# Nanobody variants against a C-type lysozyme inhibitor domain-containing protein

Target, a C-type lysozyme inhibitor domain-containing protein: MKKLLAVAPFALLLSACATNAPITTTPETNTQPVVQSFTCEDNGQLTAAYTANGQTANLNVTLPKVGLTNAKITMEQAVSGSGARYVNNVNPKTTYDWHTKADYGIMTITSDNGQQYQVNCQL

Starting nanobody, numbered sequentially and not by an antibody scheme: QVQLVESGGALVQPGGSLRLSCAASGFTEKAHVMRWYRQAPGKEREWVAGISPDSYETSYEDSVKGRFTISRDDARNTVYLQMNSLKPEDTAVYYCAKQVLRYGAPASYYWGQGTQVTVSS

In silico complex, binder last:
Amino acid sequence: MKKLLAVAPFALLLSACATNAPITTTPETNTQPVVQSFTCEDNGQLTAAYTANGQTANLNVTLPKVGLTNAKITMEQAVSGSGARYVNNVNPKTTYDWHTKADYGIMTITSDNGQQYQVNCQL
Amino acid sequence: QVQLVESGGALVQPGGSLRLSCAASGFTEKAHVMRWYRQAPGKEREWVAGISPDSYETSYEDSVKGRFTISRDDARNTVYLQMNSLKPEDTAVYYCAKQVLRYGAPASYYWGQGTQVTVSS
Repeated sequence: MKKLLAVAPFALLLSACATNAPITTTPETNTQPVVQSFTCEDNGQLTAAYTANGQTANLNVTLPKVGLTNAKITMEQAVSGSGARYVNNVNPKTTYDWHTKADYGIMTITSDNGQQYQVNCQL
Repeated sequence: QVQLVESGGALVQPGGSLRLSCAASGFTEKAHVMRWYRQAPGKEREWVAGISPDSYETSYEDSVKGRFTISRDDARNTVYLQMNSLKPEDTAVYYCAKQVLRYGAPASYYWGQGTQVTVSS
């Protein structure tokens, strides 16, 4: 006469396999940096290399009117309403703001005395 | 809980060296600009050094250039200040600061409680 085997309660181990501890080493995104070259007002030039996740912009800036020649400026992405905005204020006495959208960008440089220098740049 | 903890402050003689550390914890955002400030008795807090994410760029206040070096280890969420050729005028409480960017607002900072550096004979 019948005996029912009820050995199903340890199926909980199946859920552990499906949710395996995330490999703590997140795979790095295999991406190529995008490099853009801009021509700026006042005989300026600006190249921008962005990381694939868009959080960092590595700029090379020539702006003769403010004495920049091949200046390497690393920028962090900041909040913007449209396009992309990047900020460097590593030295709080000088803020660089790079705001780009489509084929143009605006570099704004602010000194600790409140003076601003701004140029339009185009691809 | 976001926390910055400075360490390594000490009494040293002029010409000596110290290495300060700033350990960060409780942050969920990625690494941002980190800075060292100092405040001497009776003076305003002044910027000393700054470092970008990934250690790509550093910058220094003129009086410390060539003597102080800022560095970071983002895997350990730690920022360092190597201070060489110390002078009595370097005597101050040293603070690290983390920049926080907020939607629609100026940048703001989290501060540690500071570590005392005293340079005297």

All structures and mutation effects described here come from computation, and none from experiment.

## 1. p.Ala31Asp

The p.Ala31Asp variant's predicted affinity for the target increases greatly. The starting nanobody has no reliable binding pose, whereas this variant settles into one, with Asp31 of CDR1 against target Gln55. A carboxylate can accept hydrogen bonds and probably suits this polar patch better than a methyl group does. The variant becomes the current lead.

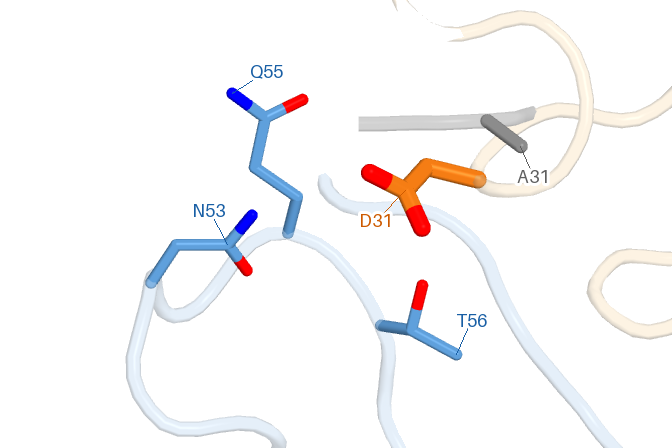
The p.Ala31Asp site, with the old binder laid onto the new pose: old side chain gray, new one orange, and target Asn53, Gln55 and Thr56 blue. These views use one predicted model apiece and draw its polar contacts as dashes; the text counts only contacts that most of the models share.

## 2. p.Asp31Leu

Calculations indicate that p.Asp31Leu strongly disfavors complex formation. Binder Asp31 rests against target Gln55, but with leucine the nanobody can no longer be placed with confidence. Leucine is close to aspartate in size, so polarity, more than bulk, seems to be what alanine lacks. Asp31 stays.

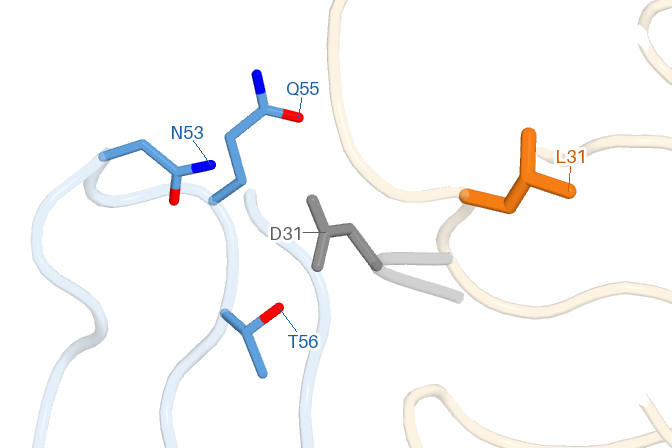
The p.Asp31Leu variant laid onto the earlier pose, near target Asn53, Gln55 and Thr56.

## 3. p.Pro53Asn/p.Thr58Met

With p.Pro53Asn/p.Thr58Met in CDR2, the modelled binder falls far short of the current lead. Before the change, binder Pro53 lies against target Thr74, Met75 and Glu76, while binder Thr58 only grazes target Val90. Afterward, no dependable pose emerges. Losing the rigid, well-seated proline ring is a plausible cause, but the two mutations cannot be separated here. Neither is kept.

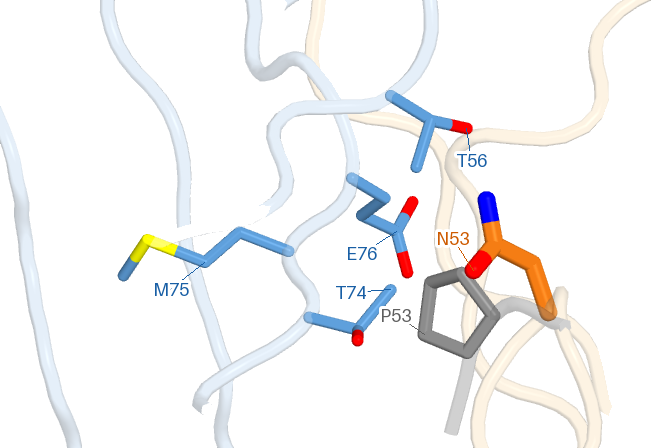
The p.Pro53Asn site, with the variant laid onto the earlier pose, beside target Thr56, Thr74, Met75 and Glu76.

## 4. p.Leu101Tyr

Relative to the current lead, p.Leu101Tyr makes the predicted interaction much stronger. In CDR3, Leu101 contacts target Glu76, Ala78 and Val87. Tyrosine keeps Ala78 and Val87, reaches target Thr95 and Asp97, and hydrogen-bonds to the latter. Binder Tyr103 also gains contact with target Arg85 and Asp97, although binder Gln99 loses its hydrogen bond to target Glu76. A ring with a polar tip likely suits this small hydrophobic patch bordered by acidic residues. This variant is the new lead.

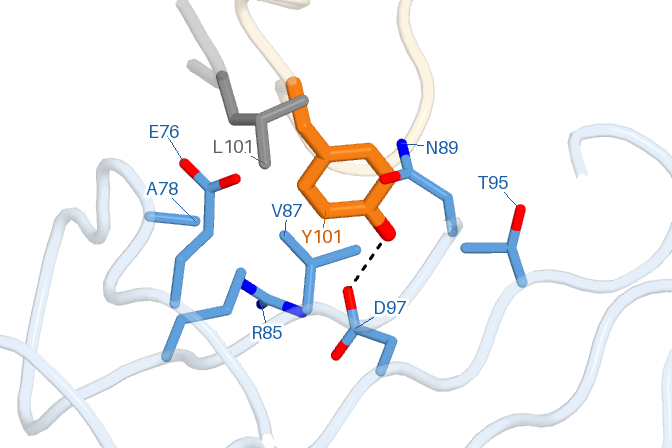
The p.Leu101Tyr site among target Glu76, Ala78, Val87, Thr95 and Asp97.

## 5. p.Val33Ile/p.Pro53Ser

Applied to this binder, p.Val33Ile/p.Pro53Ser is predicted to be highly detrimental to binding. Binder Pro53 sits against target Thr56, Thr74, Met75 and Glu76, whereas serine merely brushes Glu76. In CDR1, Ile33 still touches target Val90 but lacks valine's backbone hydrogen bond to Glu76. The pose shifts, and binder Asp31 leaves target Gln55 and Thr56. Lost proline packing is again a suspect, though this pair alone cannot establish it. The lead is unchanged.

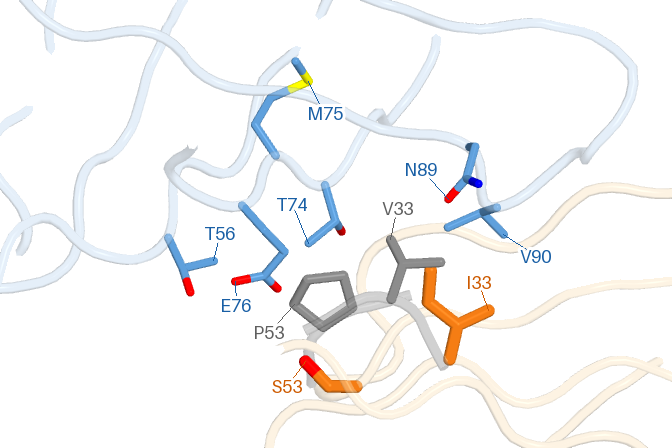
The p.Val33Ile/p.Pro53Ser sites with target Thr56, Thr74, Met75, Glu76, Asn89 and Val90.

## 6. p.Val33Ile

The p.Val33Ile variant's computed affinity is about the same as the current lead's. Isoleucine preserves the backbone hydrogen bond to target Glu76 and the contact with Val90, and adds packing against Glu76 and Asn88. Gains and losses elsewhere appear to leave no net benefit, and Val33 stays for now. Since isoleucine alone is tolerated, the drop in variant 5 probably stems from Ser53, by itself or in combination.

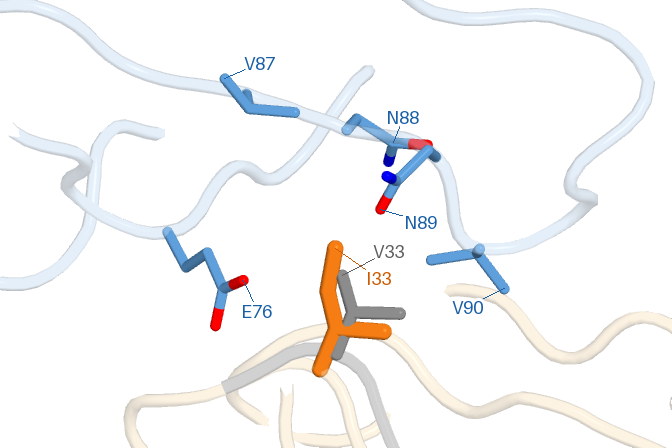
The p.Val33Ile site beside target Glu76 and Val87 through Val90.

## 7. p.Ser52Leu

Calculations indicate that p.Ser52Leu disfavors complex formation. Ser52 of CDR2 makes only glancing contact with target Thr74, Asn88 and Val90. Leucine presses against target Glu76 and Val90, but the pose moves: binder Asp31 loses target Gln55 and Thr56, and binder His32 loses its hydrogen bond to Glu76. The larger side chain seems to gain local packing by displacing CDR1. Ser52 is retained.

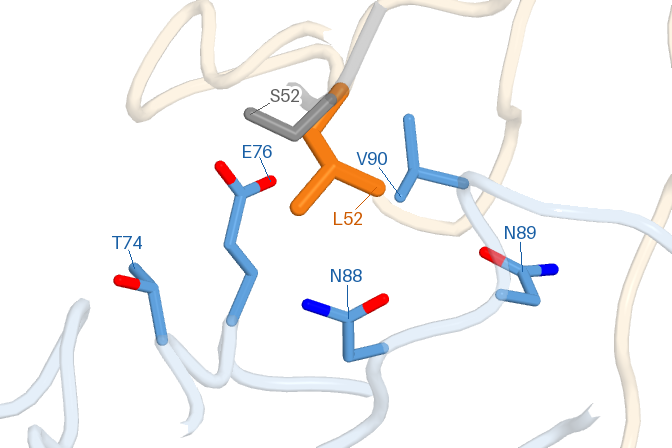
The p.Ser52Leu site, with the old binder laid onto the new pose, near target Thr74, Glu76, Asn88 and Val90.

## 8. p.Glu29Ile/p.Val33Ile

Carrying p.Glu29Ile/p.Val33Ile in CDR1, the binder is predicted to outperform the current lead. Ile33 again fits against target Glu76, Asn88 and Val90. Binder Arg35 gains a salt bridge to Glu76 as binder His32 lets go of it, and binder Asp31 gains a hydrogen bond to target Asn53.

Because p.Val33Ile alone is neutral, the gain appears to require p.Glu29Ile. Yet neither glutamate nor isoleucine at position 29 touches the target consistently, so direct contacts do not explain its effect. Both mutations are carried into the new lead.

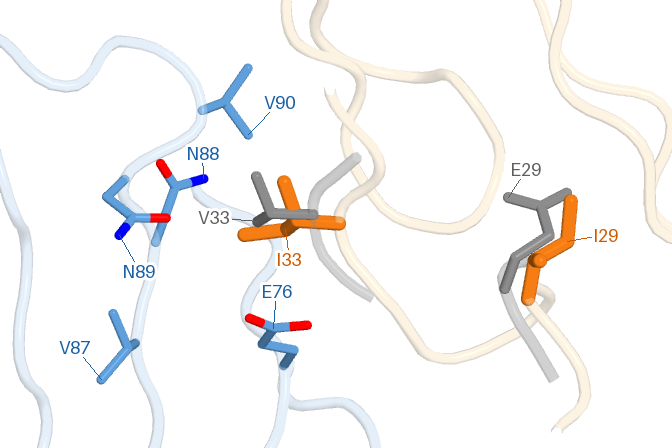
The p.Glu29Ile/p.Val33Ile variant, with target Glu76 and Val87 through Val90.

## 9. p.Ile33Trp/p.Tyr56Ser

Compared with the current lead, p.Ile33Trp/p.Tyr56Ser makes the modelled interaction much weaker. Trp33 keeps target Glu76 and Val90 and hydrogen-bonds to the backbone of Thr74, but gives up Asn88. In CDR2, Ser56 replaces tyrosine's packing against target Lys72 with a hydrogen bond. Binder Pro53 loses target Thr74, and binder Glu57 loses target Asn88 and Val90. The bulky indole may disturb CDR2, though either mutation could be responsible. Both are dropped.

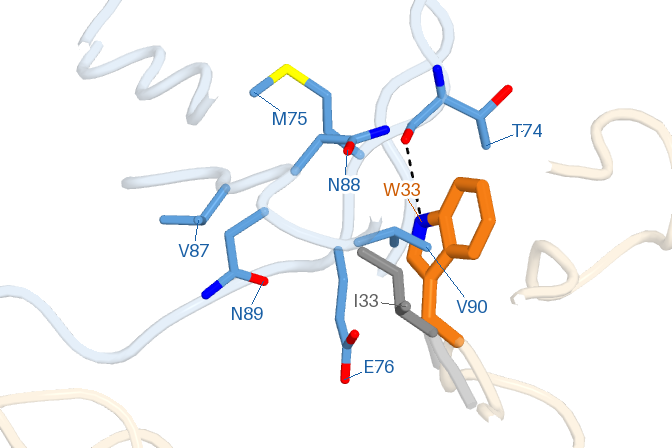
The p.Ile33Trp site among target Thr74, Met75, Glu76, Asn88 and Val90.

## 10. p.Tyr103Arg

In this binder, p.Tyr103Arg is predicted to be neutral for binding. Tyr103 of CDR3 lies on a target loop at Ser80 and Gly81, and arginine lies on the same loop at Val79 and Gly81. Either long side chain apparently covers this surface adequately, and the new charge forms no salt bridge. The lead keeps Tyr103.

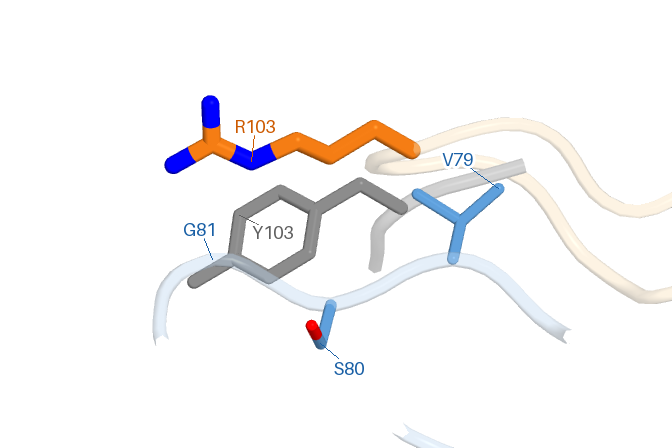
The p.Tyr103Arg site next to target Val79, Ser80 and Gly81.

## 11. p.Ile33Phe

The p.Ile33Phe variant's predicted affinity decreases sharply. Phenylalanine retains isoleucine's contacts with target Glu76, Asn88 and Val90 and adds Met75, but the salt bridge from binder Arg35 to Glu76 disappears. The ring may crowd the space around that glutamate, costing more than the extra packing returns. Ile33 stays.

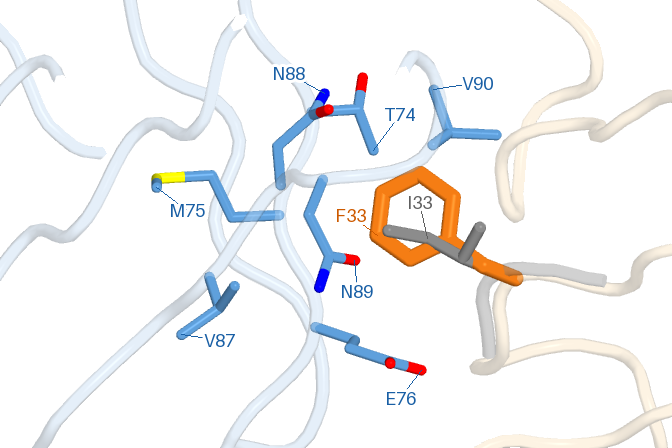
The p.Ile33Phe site with target Met75, Glu76, Asn88 and Val90.

## 12. p.Tyr56Trp

Calculations indicate that p.Tyr56Trp is neutral toward complex formation. Both aromatic residues rest against target Lys72. A tyrosine ring presumably already covers what the lysine's aliphatic stem offers, leaving little for a larger ring to add. The lead retains Tyr56.

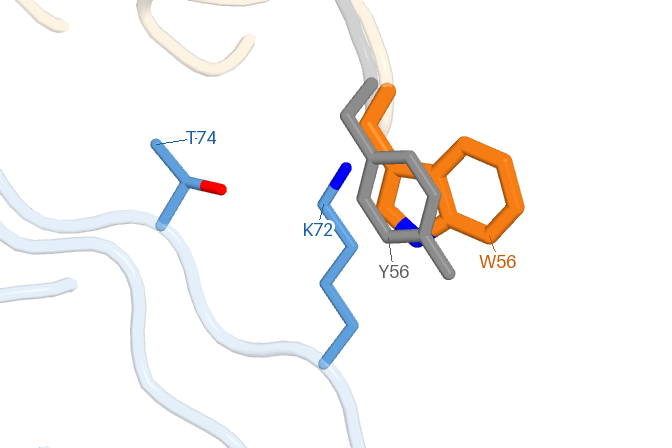
The p.Tyr56Trp site beside target Lys72 and Thr74.

## 13. p.Gly50Gln

With p.Gly50Gln, the binder is predicted to underperform the current lead by a wide margin. Gly50 of CDR2 lies just within reach of target Val90, and the glutamine variant has no trustworthy pose. Having no side chain probably lets this part of the nanobody approach the target loop closely. Gly50 is kept.

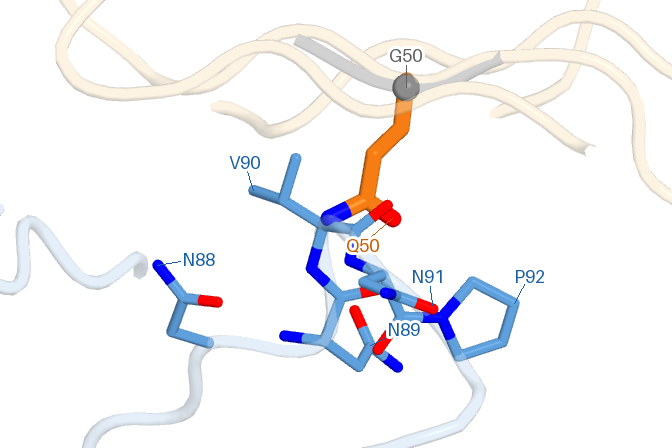
The p.Gly50Gln variant laid onto the earlier pose, near target Asn88 through Pro92.

## 14. p.Tyr101Phe

Relative to the current lead, p.Tyr101Phe weakens the computed interaction. In this lead, binder Tyr101 hydrogen-bonds to target Glu76, rather than to Asp97 as in variant 4, and contacts Glu76, Ala78, Val79 and Val87. Phenylalanine loses the hydrogen bond and the Val79 contact, and binder Arg35 loses its salt bridge. The residues differ only by a hydroxyl, which suggests that this group helps organize the polar contacts around Glu76. Tyr101 stays.

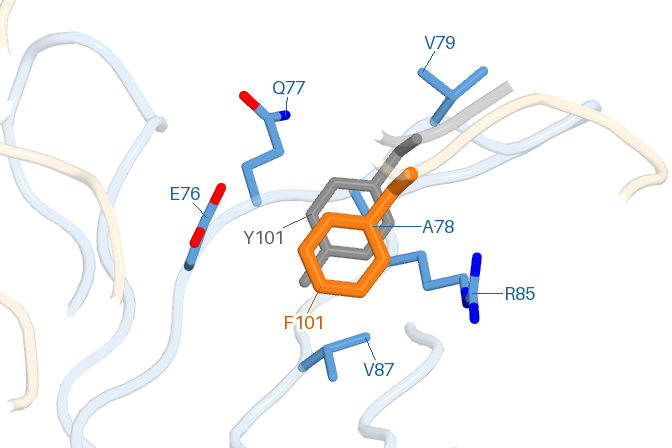
The p.Tyr101Phe site among target Glu76, Ala78, Val79 and Val87.

## 15. p.Ile51Met

Applied to the current lead, p.Ile51Met is expected to be neutral for binding. Either residue at this CDR2 position only skims target Val90, which may be why the exchange matters little. Binder Ser59 gains a hydrogen bond to target Asn91 without evident benefit. The mutation is not carried forward.

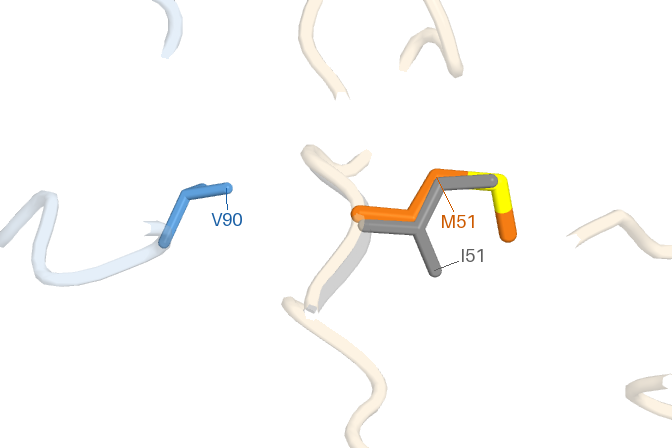
The p.Ile51Met site near target Val90.

## 16. p.Asp31Tyr/p.Ile33Phe

The p.Asp31Tyr/p.Ile33Phe variant's predicted affinity decreases. Tyr31 keeps aspartate's hydrogen bond to target Asn53 and its contact with Gln55, but not its hydrogen bond to Thr56. Phe33 spreads onto target Thr74 and Met75, and binder Arg35 again loses its salt bridge. Binder Tyr56 also leaves target Lys72, and binder Glu57 loses its hydrogen bond to target Asn88. The setback is milder than with p.Ile33Phe alone, so Phe33 is the likelier liability, and Tyr31 may partly offset it. Neither is adopted.

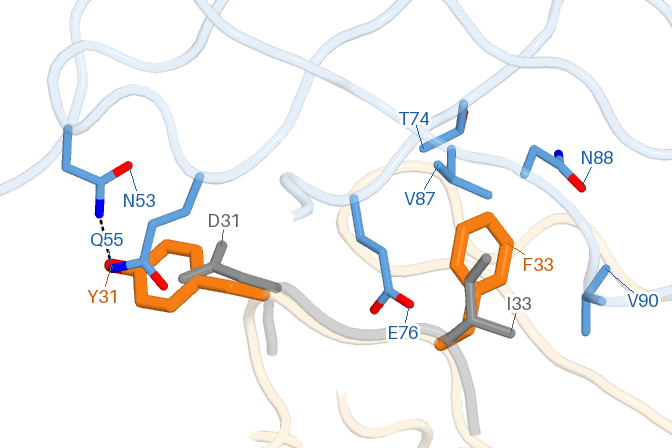
The p.Asp31Tyr/p.Ile33Phe sites with target Asn53, Gln55, Thr74, Glu76, Asn88 and Val90.

## What this target wants from a binder

The best design overall is variant 8, which carries p.Glu29Ile/p.Ala31Asp/p.Val33Ile/p.Leu101Tyr. It has a confidently modelled interface and is predicted to bind far better than the starting nanobody.

Final sequence: QVQLVESGGALVQPGGSLRLSCAASGFTIKDHIMRWYRQAPGKEREWVAGISPDSYETSYEDSVKGRFTISRDDARNTVYLQMNSLKPEDTAVYYCAKQVYRYGAPASYYWGQGTQVTVSS

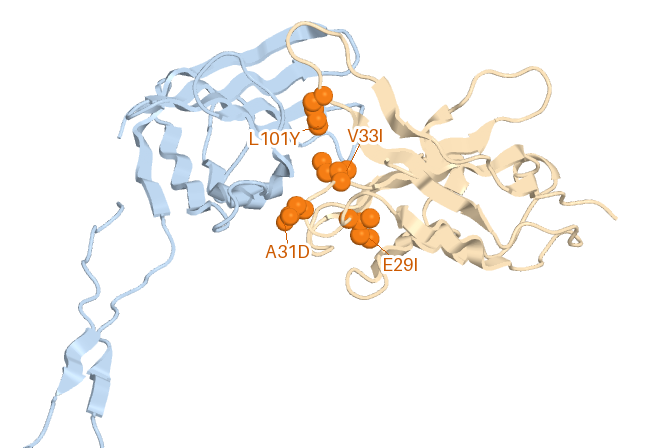
The final complex, with the target pale blue, the binder pale orange, and side chains that differ from the start as orange spheres.

The predictions favor a binder that surrounds target Glu76 and packs along Val87 through Pro92. Glu76 receives a backbone hydrogen bond from binder position 33, a salt bridge from Arg35 and a hydrogen bond from Tyr101. Position 101 does best with both a ring and a hydroxyl, and position 33 with a compact branched side chain, isoleucine or valine. Position 31 favors a hydrogen-bonding residue such as aspartate facing target Asn53, Gln55 and Thr56. Binder Ile29 is favored alongside Ile33, presumably indirectly.

In CDR2, the predictions favor keeping Gly50 and Ser52 small and Pro53 in place. There is more latitude at binder positions 51, 56 and 103, where methionine, tryptophan and arginine, respectively, are tolerated. The changes to avoid are alanine or leucine at 31, aromatic bulk at 33, larger side chains at 50 or 52, and loss of the hydroxyl at 101. Added local contact tends not to pay when it disrupts interactions elsewhere in the interface.